A binder for this phage tail collar domain-containing protein has to solve a mixed chemical problem. The site presents a β-strand whose backbone is available for hydrogen bonding, with leucine side chains set among polar and charged neighbours. Covering the leucines also displaces water from the groups around them, so the binder must fit the nonpolar surface while leaving polar atoms with suitable partners.

The target sequence: MEPLLGQIVLFSGNFAPRGWAFCNGQLLDIASNEALFAILGTTYGGDGHTSFRLPDLRGRVPMHAGDGPGLTPRRLGEQTGSERRNGSTVEQLELQGSVAGQNMAPQPNRFGTSDDNMQPTLCMNYVIALKGTFPSRN

The starting design, an 89-residue minibinder: SDYDEIKLTDKELYSYGQLLRRNLTKKLGVEVKFIAVVKDGNNLFPEFIDEEENLYMLKYNLKDKGTAKIWKYEDGEPIYRDILYLEQQ

Predicted starting complex, target first:
């Protein structure tokens, strides 16, 4: 099965198969990767003159780009979301307590300081095809 | 990543890729092309390919700029081969 150039797939191995790379945001030389640049451009970074980047999916879940009905429009290459809920409130409360300037009261119960914002997840690897059939546009 | 990490612009990272390409070419005695580089903390992992499609990966530490370690891919596995001593520009 020959991949399309720029195709991304889940892969359960701890290595990138020959002809593929992990989606780790690598900076690629355009002169050495002209065909892939024609597909990706600078969507994921780079200056578009000497270099461009692969997607960086480390710690991220991919989402379909576009204007879903009733949903926030999403652009290709957009990064969004937060790994944690707002944890800065805890620091502000501690600073306010310190400013009080007397025997320090016990720290208040703090909501949100270590809460993650993640569903149960299984980490796998994403790989992108560096070689393969050039995809035609319609 | 935060307090002790040397930050590089894309242009600087690309320049390190080409610097390491030139040094690797001299060490191997064959031309290599710069393919890609990833930065992980203060380590750079550039990849290069020669005309026979041999793939090499280097590890170069931004805080220890005199050397880089060389791996050559054989059957998809990176095999440690040697140390590259960088020449002064």
């Amino acid at each position: 099965m020959e991949p399309l150039l720029g195709q991304i797939v889940l892969f359960s191995g701890n290595f990138a198969p020959r002809g593929w790379a992990f989606c780790n945001g690598q900076l690629l030389d355009i002169a050495s990767n002209e065909a892939l640049f024609a597909i990706l451009g600078t969507t994921y970074g780079g200056d578009g003159h000497t270099s461009f980047r692969l997607p960086d999916l480390r710690g991220r879940v991919p989402m379909h780009a576009g204007d879903g009905p009733g949903l926030t429009p999403r652009r290709l290459g957009e990064q969004t979301g937060s790994e944690r809920r707002n944890g800065s409130t805890v620091e502000q409360l501690e600073l306010q307590g310190s400013v009080a300037g007397q025997n320090m009261a016990p720290q208040p119960n703090r909501f949100g300081t270590s809460d993650d914002n993640m569903q149960p997840t299984l980490c796998m690897n994403y790989v992108i095809a560096l070689k393969g059939t050039f995809p035609s546009r319609n | 990543s935060d307090y002790d990490e040397i930050k590089l612009t894309d242009k600087e990272l690309y320049s390190y890729g080409q610097l390491l390409r030139r040094n690797l070419t001299k060490k191997l005695g064959v031309e290599v092309k710069f393919i890609a580089v990833v930065k992980d903390g203060n380590n750079l992992f550039p990849e290069f390919i020669d005309e026979e499609e041999n793939l090499y990966m280097l590890k170069y530490n931004l805080k220890d700029k005199g050397t880089a370690k060389i791996w050559k891919y054989e059957d998809g596995e990176p095999i440690y081969r040697d140390i590259l001593y960088l020449e002064q520009q």

All the structures and binding changes described here are predictions from a computational model, not experimental observations.

In the starting design, the binder's first strand pairs with the target's strand, with backbone hydrogen bonds running from binder I35 to target D29 and from binder V37 to target L27. Along this strand, binder F34, A36, V37 and V38 rest against target D29, L28, L27 and Q26, respectively. The binder's first helix adds D10, L13 and Y14 to the interface. Each trial makes one or more replacements in the reference, meaning the best design so far, and is judged against it.

Trial 1 replaces D with T at position 10, and the modelled interaction gets far weaker. In the reference, this helix aspartate forms a salt bridge with target R53, hydrogen bonds to the backbone of target G46 and touches target L27. The variant cannot be placed reliably on the target, so its contacts are unknown. Threonine is uncharged and branches close to the backbone, making it an unlikely substitute for a carboxylate facing an arginine. The starting design remains the reference.

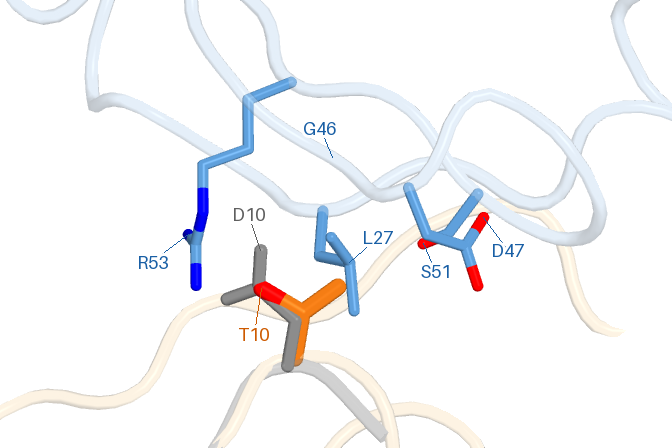
D to T at position 10, laid onto the reference pose near target L27, G46 and R53, with the old side chain in gray, the new one in orange and target residues in blue. These views use one predicted model apiece and draw its polar contacts as dashes; some don't hold up in repeat predictions, and the text doesn't count them.

Trial 2 combines V to I at position 37 with V to E at position 38, which strengthens the modelled interaction. Both lie in the binder's first strand. I37 keeps the backbone hydrogen bond and the packing that valine has with target L27, while offering a little more nonpolar surface. E38 retains the contact with target Q26, and also lies against target N24, hydrogen bonds to it and forms a salt bridge with target R58. Either replacement could account for the gain, and this trial cannot separate them. Both are carried forward.

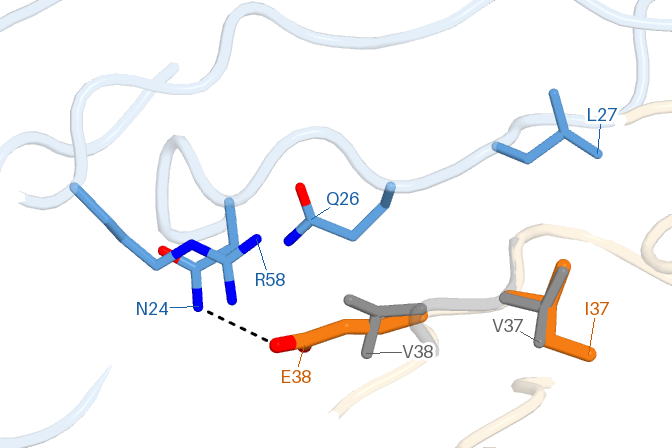
V to I at position 37 and V to E at position 38, with target N24, Q26, L27 and R58.

In trial 3, Y to F at position 14 leaves the modelled interaction about the same. The tyrosine, on the first helix, lies against target D29, T50 and S51 and hydrogen bonds to D29. Phenylalanine gives up that bond but covers the same residues and touches target L27. The hydroxyl therefore seems to add little, perhaps because water serves the aspartate about as well. The reference keeps Y14.

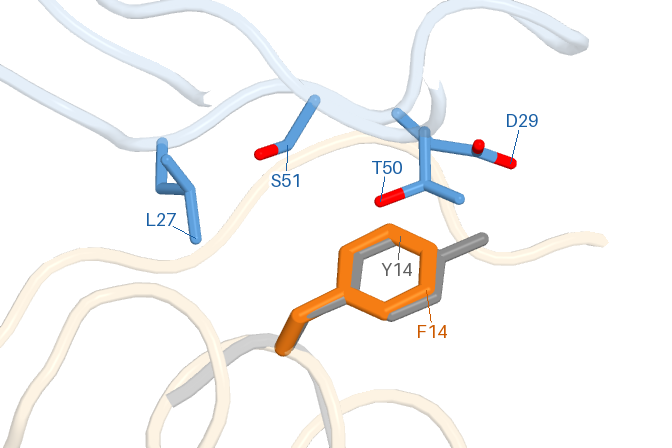
Y to F at position 14, with target L27, D29, T50 and S51.

With D to W at position 10 in trial 4, the modelled interaction becomes much weaker. As with threonine, no trustworthy arrangement of the complex emerges. Tryptophan cannot reproduce the aspartate's salt bridge to target R53, and its large ring may be hard to accommodate beside target L27 and G46. Since a small and a large neutral residue both fare badly, loss of the carboxylate is the simplest shared explanation. D10 stays.

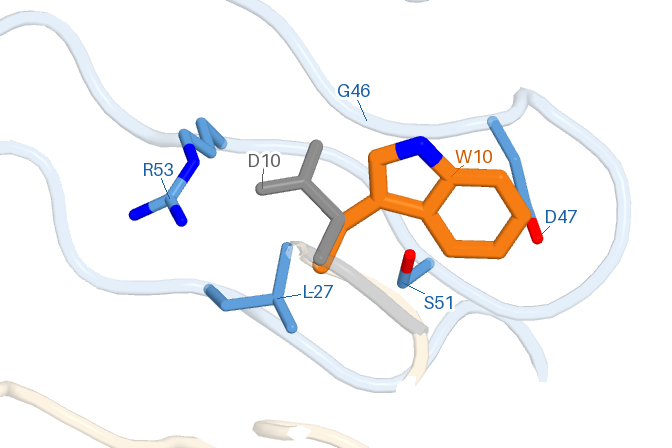
D to W at position 10, laid onto the reference pose near target L27, G46 and R53.

Trial 5 changes I to E at position 49, and the modelled interaction gets stronger. The isoleucine, on the binder's second strand, has no consistent contact with the target, whereas glutamate forms a salt bridge with target K131. The gain probably comes from extending the interface with a complementary charge at a position where no existing contact has to be sacrificed. E49 joins the reference.

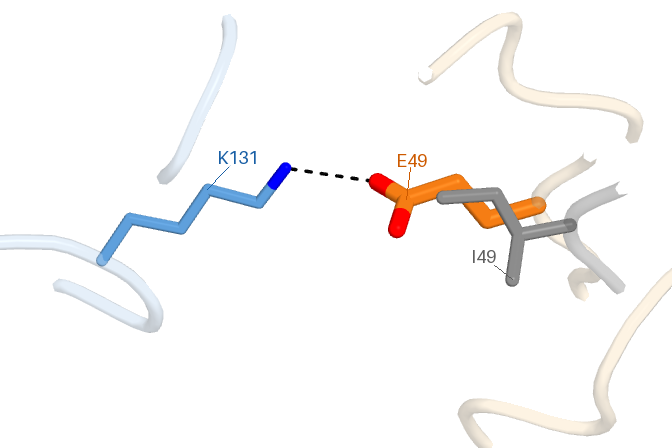
I to E at position 49, with target K131.

Trial 6, I to M at position 37, weakens the modelled interaction. The backbone hydrogen bond to target L27 survives, but the side chain no longer packs against that leucine, and binder L13 loses its contact with it too. Isoleucine is β-branched, a shape that suits strands and holds nonpolar bulk near the backbone. The more flexible methionine apparently fails to hold this small hydrophobic cluster together, so I37 is retained.

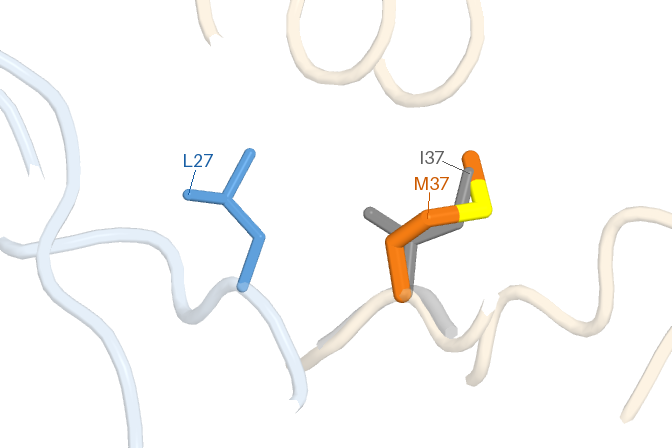
I to M at position 37, with target L27.

Trial 7 pairs I to S at position 35 with I to F at position 37, and the result is a far weaker modelled interaction. In the reference, the backbone of binder I35 hydrogen bonds to target D29 and N33, and that of binder I37 to target L27. The variant has no dependable pose to compare with this. Removing both β-branched residues may unsettle the strand pairing, and the ring may crowd L27, but neither replacement can be blamed alone. Neither is kept.

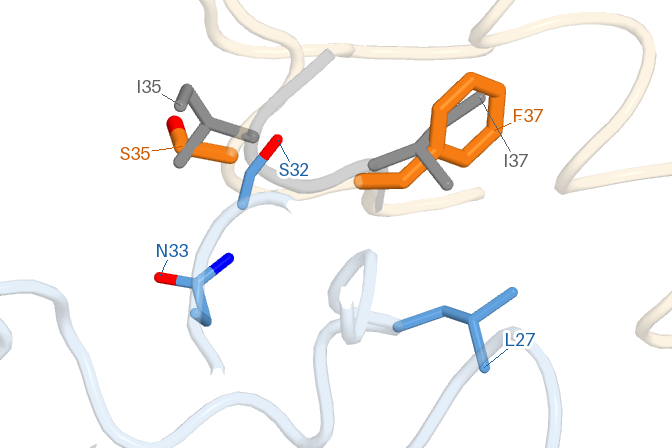
I to S at position 35 and I to F at position 37, with target L27, S32 and N33.

In trial 8, A to L at position 36 makes the modelled interaction stronger. From the middle of the pairing strand, alanine reaches only target L28. Leucine keeps that contact and extends to target Q26. It likely fills space that a methyl group leaves open, burying more surface against the target's leucine and glutamine. The reference now carries L36 along with I37, E38 and E49.

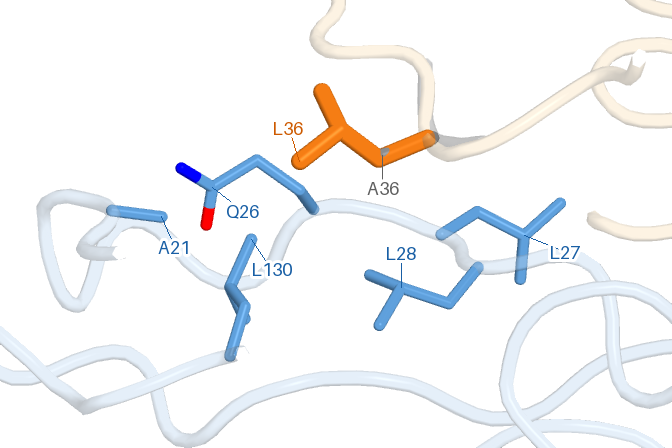
A to L at position 36, with target A21, Q26, L27, L28 and L130.

When trial 9 changes Y to V at position 14, the modelled interaction weakens. In the current reference, the tyrosine spans target L27, D29, T50 and S51 and hydrogen bonds to D29. Valine only grazes L27, T50 and S51, and elsewhere binder E38 stops packing against target N24. Phenylalanine also lacks the hydroxyl and is tolerated, so the loss here points to the reach and breadth of the ring. Y14 stays.

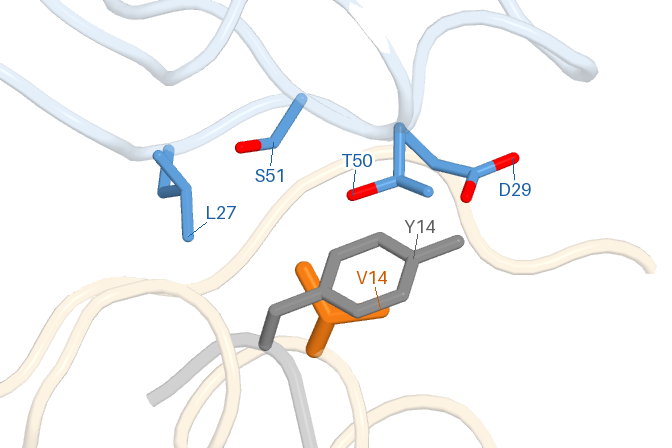
Y to V at position 14, with target L27, D29, T50 and S51.

Trial 10 makes the replacement L to I at position 86, and the modelled interaction is essentially unchanged. This position sits in a binder loop, and neither side chain has a lasting contact with the target. A conservative exchange away from the interface would be expected to matter little, and the reference keeps L86.

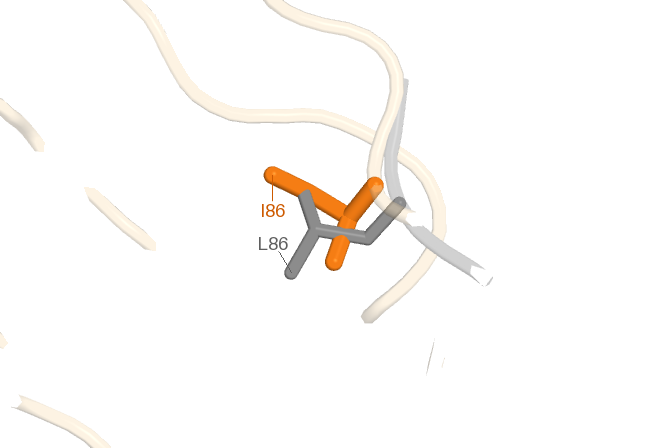
L to I at position 86, with no target residue near enough to be drawn.

Trial 11 joins D to L at position 10 with L to A at position 36, and the modelled interaction weakens sharply. Binder L10 lies against target L27 and G46 but cannot form the aspartate's salt bridge with target R53. Binder A36 still touches target L28 but no longer reaches Q26. That replacement undoes the gain of trial 8, while the other removes the carboxylate implicated by trials 1 and 4. Both probably contribute, in unknown shares, and the reference is unchanged.

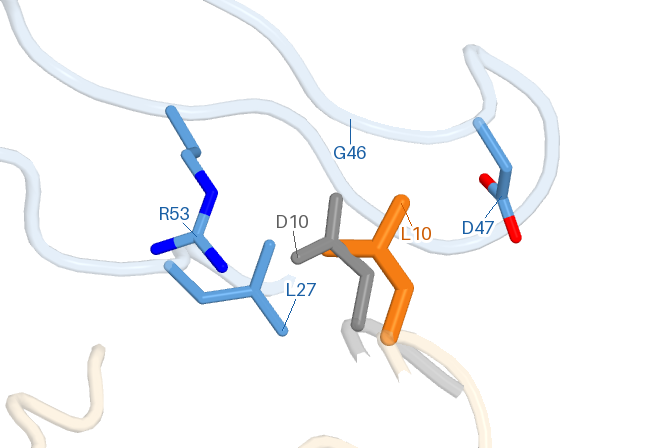
D to L at position 10, with target L27, G46, D47 and R53.

In trial 12, E to L at position 38 and E to P at position 53 together leave the modelled interaction roughly level. Binder L38 still rests on target N24 and Q26, though the hydrogen bond to N24 and the salt bridge to target R58 are gone. At position 53, in the binder's third strand, proline preserves a backbone hydrogen bond to target R18. Neither glutamate side chain appears essential, although opposing effects could be cancelling. The reference keeps both glutamates.

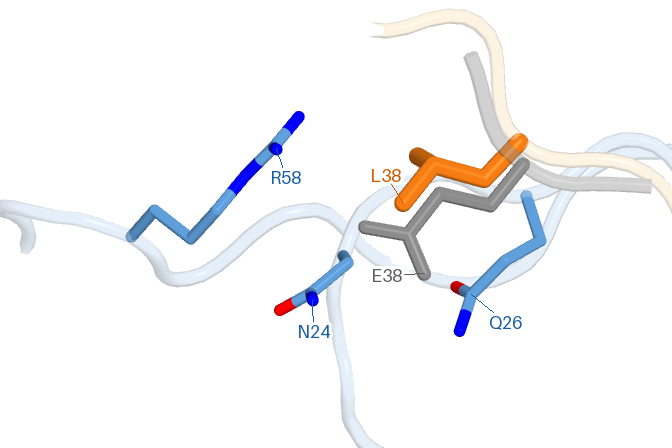
E to L at position 38, with target N24, Q26 and R58.

Trial 13 changes F to R at position 34, giving a much weaker modelled interaction. Like phenylalanine, the arginine lies against target D29 and keeps a backbone hydrogen bond to target S32, and it even adds a salt bridge to D29. However, binder I35 loses its backbone pairing with D29, and binder Y14 loses both its hydrogen bond to D29 and its contact with target S51. The new charge pair seems to come at the expense of the surrounding geometry, which shows why a replacement must be judged by its neighbours as well. F34 is retained.

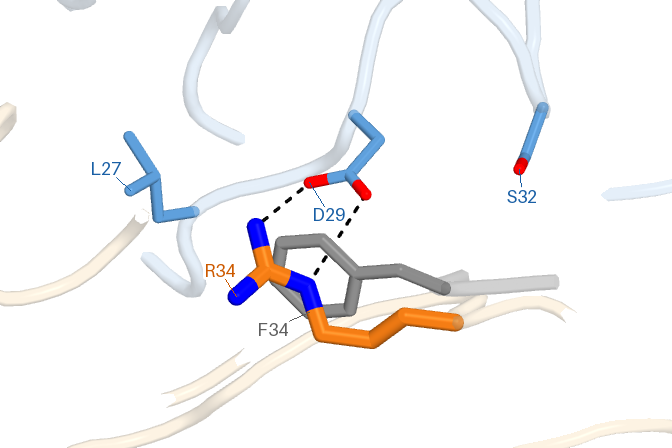
F to R at position 34, with target L27, D29 and S32.

Trial 14, K to Y at position 33, makes no appreciable difference to the modelled interaction. Although this position belongs to the binder's first strand, lysine and tyrosine each only brush target S32. With so little contact, even a substantial change in chemistry seems to have little to act on. K33 stays.

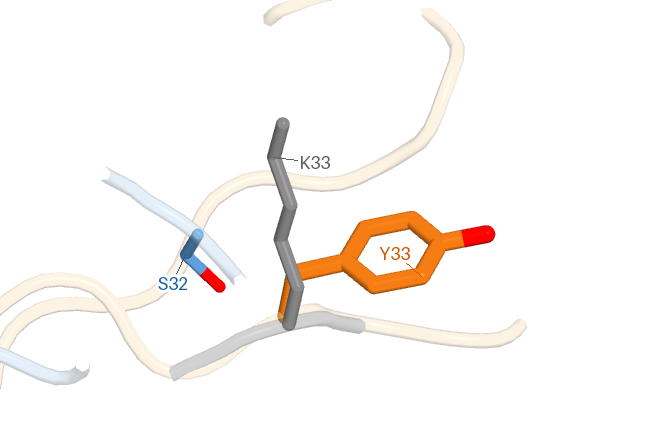
K to Y at position 33, with target S32.

Trial 15 makes the replacement E to L at position 38 on its own, and the modelled interaction holds about steady. Leucine again keeps the packing against target N24 and Q26 while losing the hydrogen bond to N24 and the salt bridge to target R58. Binder Y14 also slips away from target S51. The charge at position 38 thus looks dispensable, perhaps because nonpolar packing compensates for it. The gain in trial 2 may owe more to reaching N24, or to I37, than to the salt bridge. The reference keeps E38.

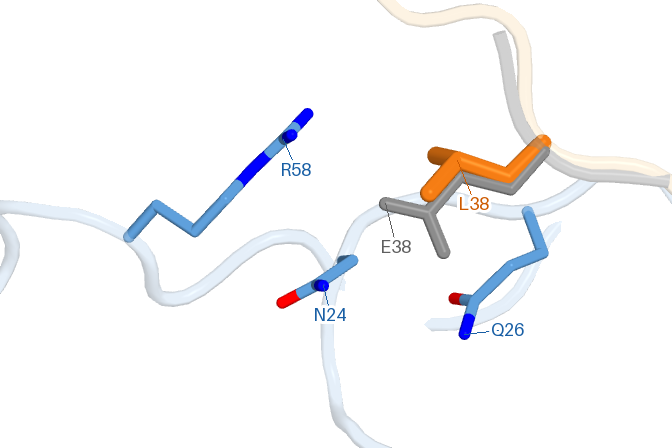
E to L at position 38, shown beside target N24, Q26 and R58.

In trial 16, Y to T at position 14 makes the modelled interaction weaker. Where tyrosine covers target L27, D29, T50 and S51 and hydrogen bonds to D29, threonine makes only glancing contact with L27 and S51. Like valine, it is short and β-branched, so it probably cannot span this surface and may also suit the helix less well. Y14 is retained.

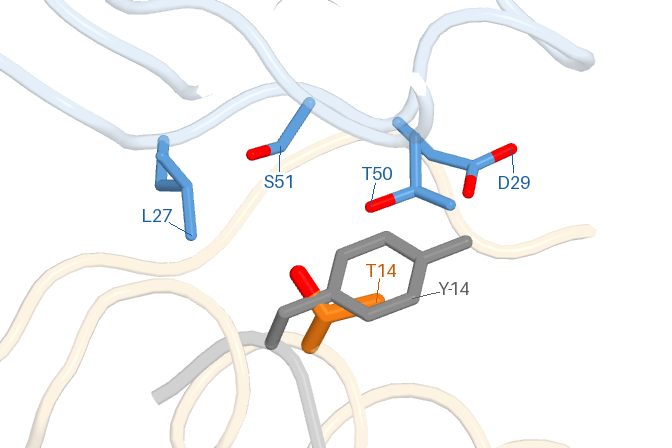
Y to T at position 14, with target L27, D29, T50 and S51.

The best design overall is the reference established in trial 8, whose modelled interaction is far stronger than that of the start and whose interface is predicted with confidence. It carries A to L at position 36, V to I at position 37, V to E at position 38 and I to E at position 49.

Its sequence: SDYDEIKLTDKELYSYGQLLRRNLTKKLGVEVKFILIEKDGNNLFPEFEDEEENLYMLKYNLKDKGTAKIWKYEDGEPIYRDILYLEQQ

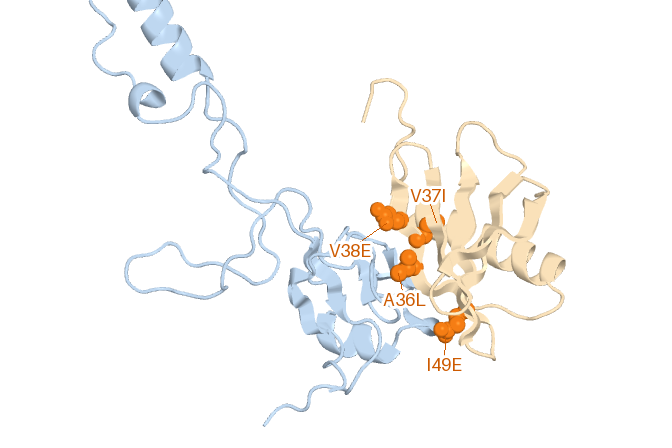
The whole final complex, with the target in pale blue, the binder in pale orange and the side chains that differ from the start as orange spheres.

Against this target, the predictions favor a binder strand that pairs with the backbone of target L27 and D29 and supports that pairing with well-fitted nonpolar side chains: phenylalanine at position 34, isoleucine at 35, leucine at 36 and a β-branched residue such as isoleucine at 37. On the binder's helix, they favor aspartate at position 10 facing target R53 and an aromatic ring, tyrosine or phenylalanine, at 14, while L13, never varied here, helps cover target L27. Glutamate at binder position 49 adds a useful charge pair with target K131. Position 38 accepts glutamate or leucine, both of which reach target N24 and Q26, and binder positions 33, 53 and 86 appear tolerant of the replacements tried.

The predictions argue against neutral replacements for binder D10, short side chains at 14 or 36, methionine at 37, and serine at 35 combined with phenylalanine at 37. They also disfavor arginine at 34, where a new salt bridge comes with a loss of strand pairing.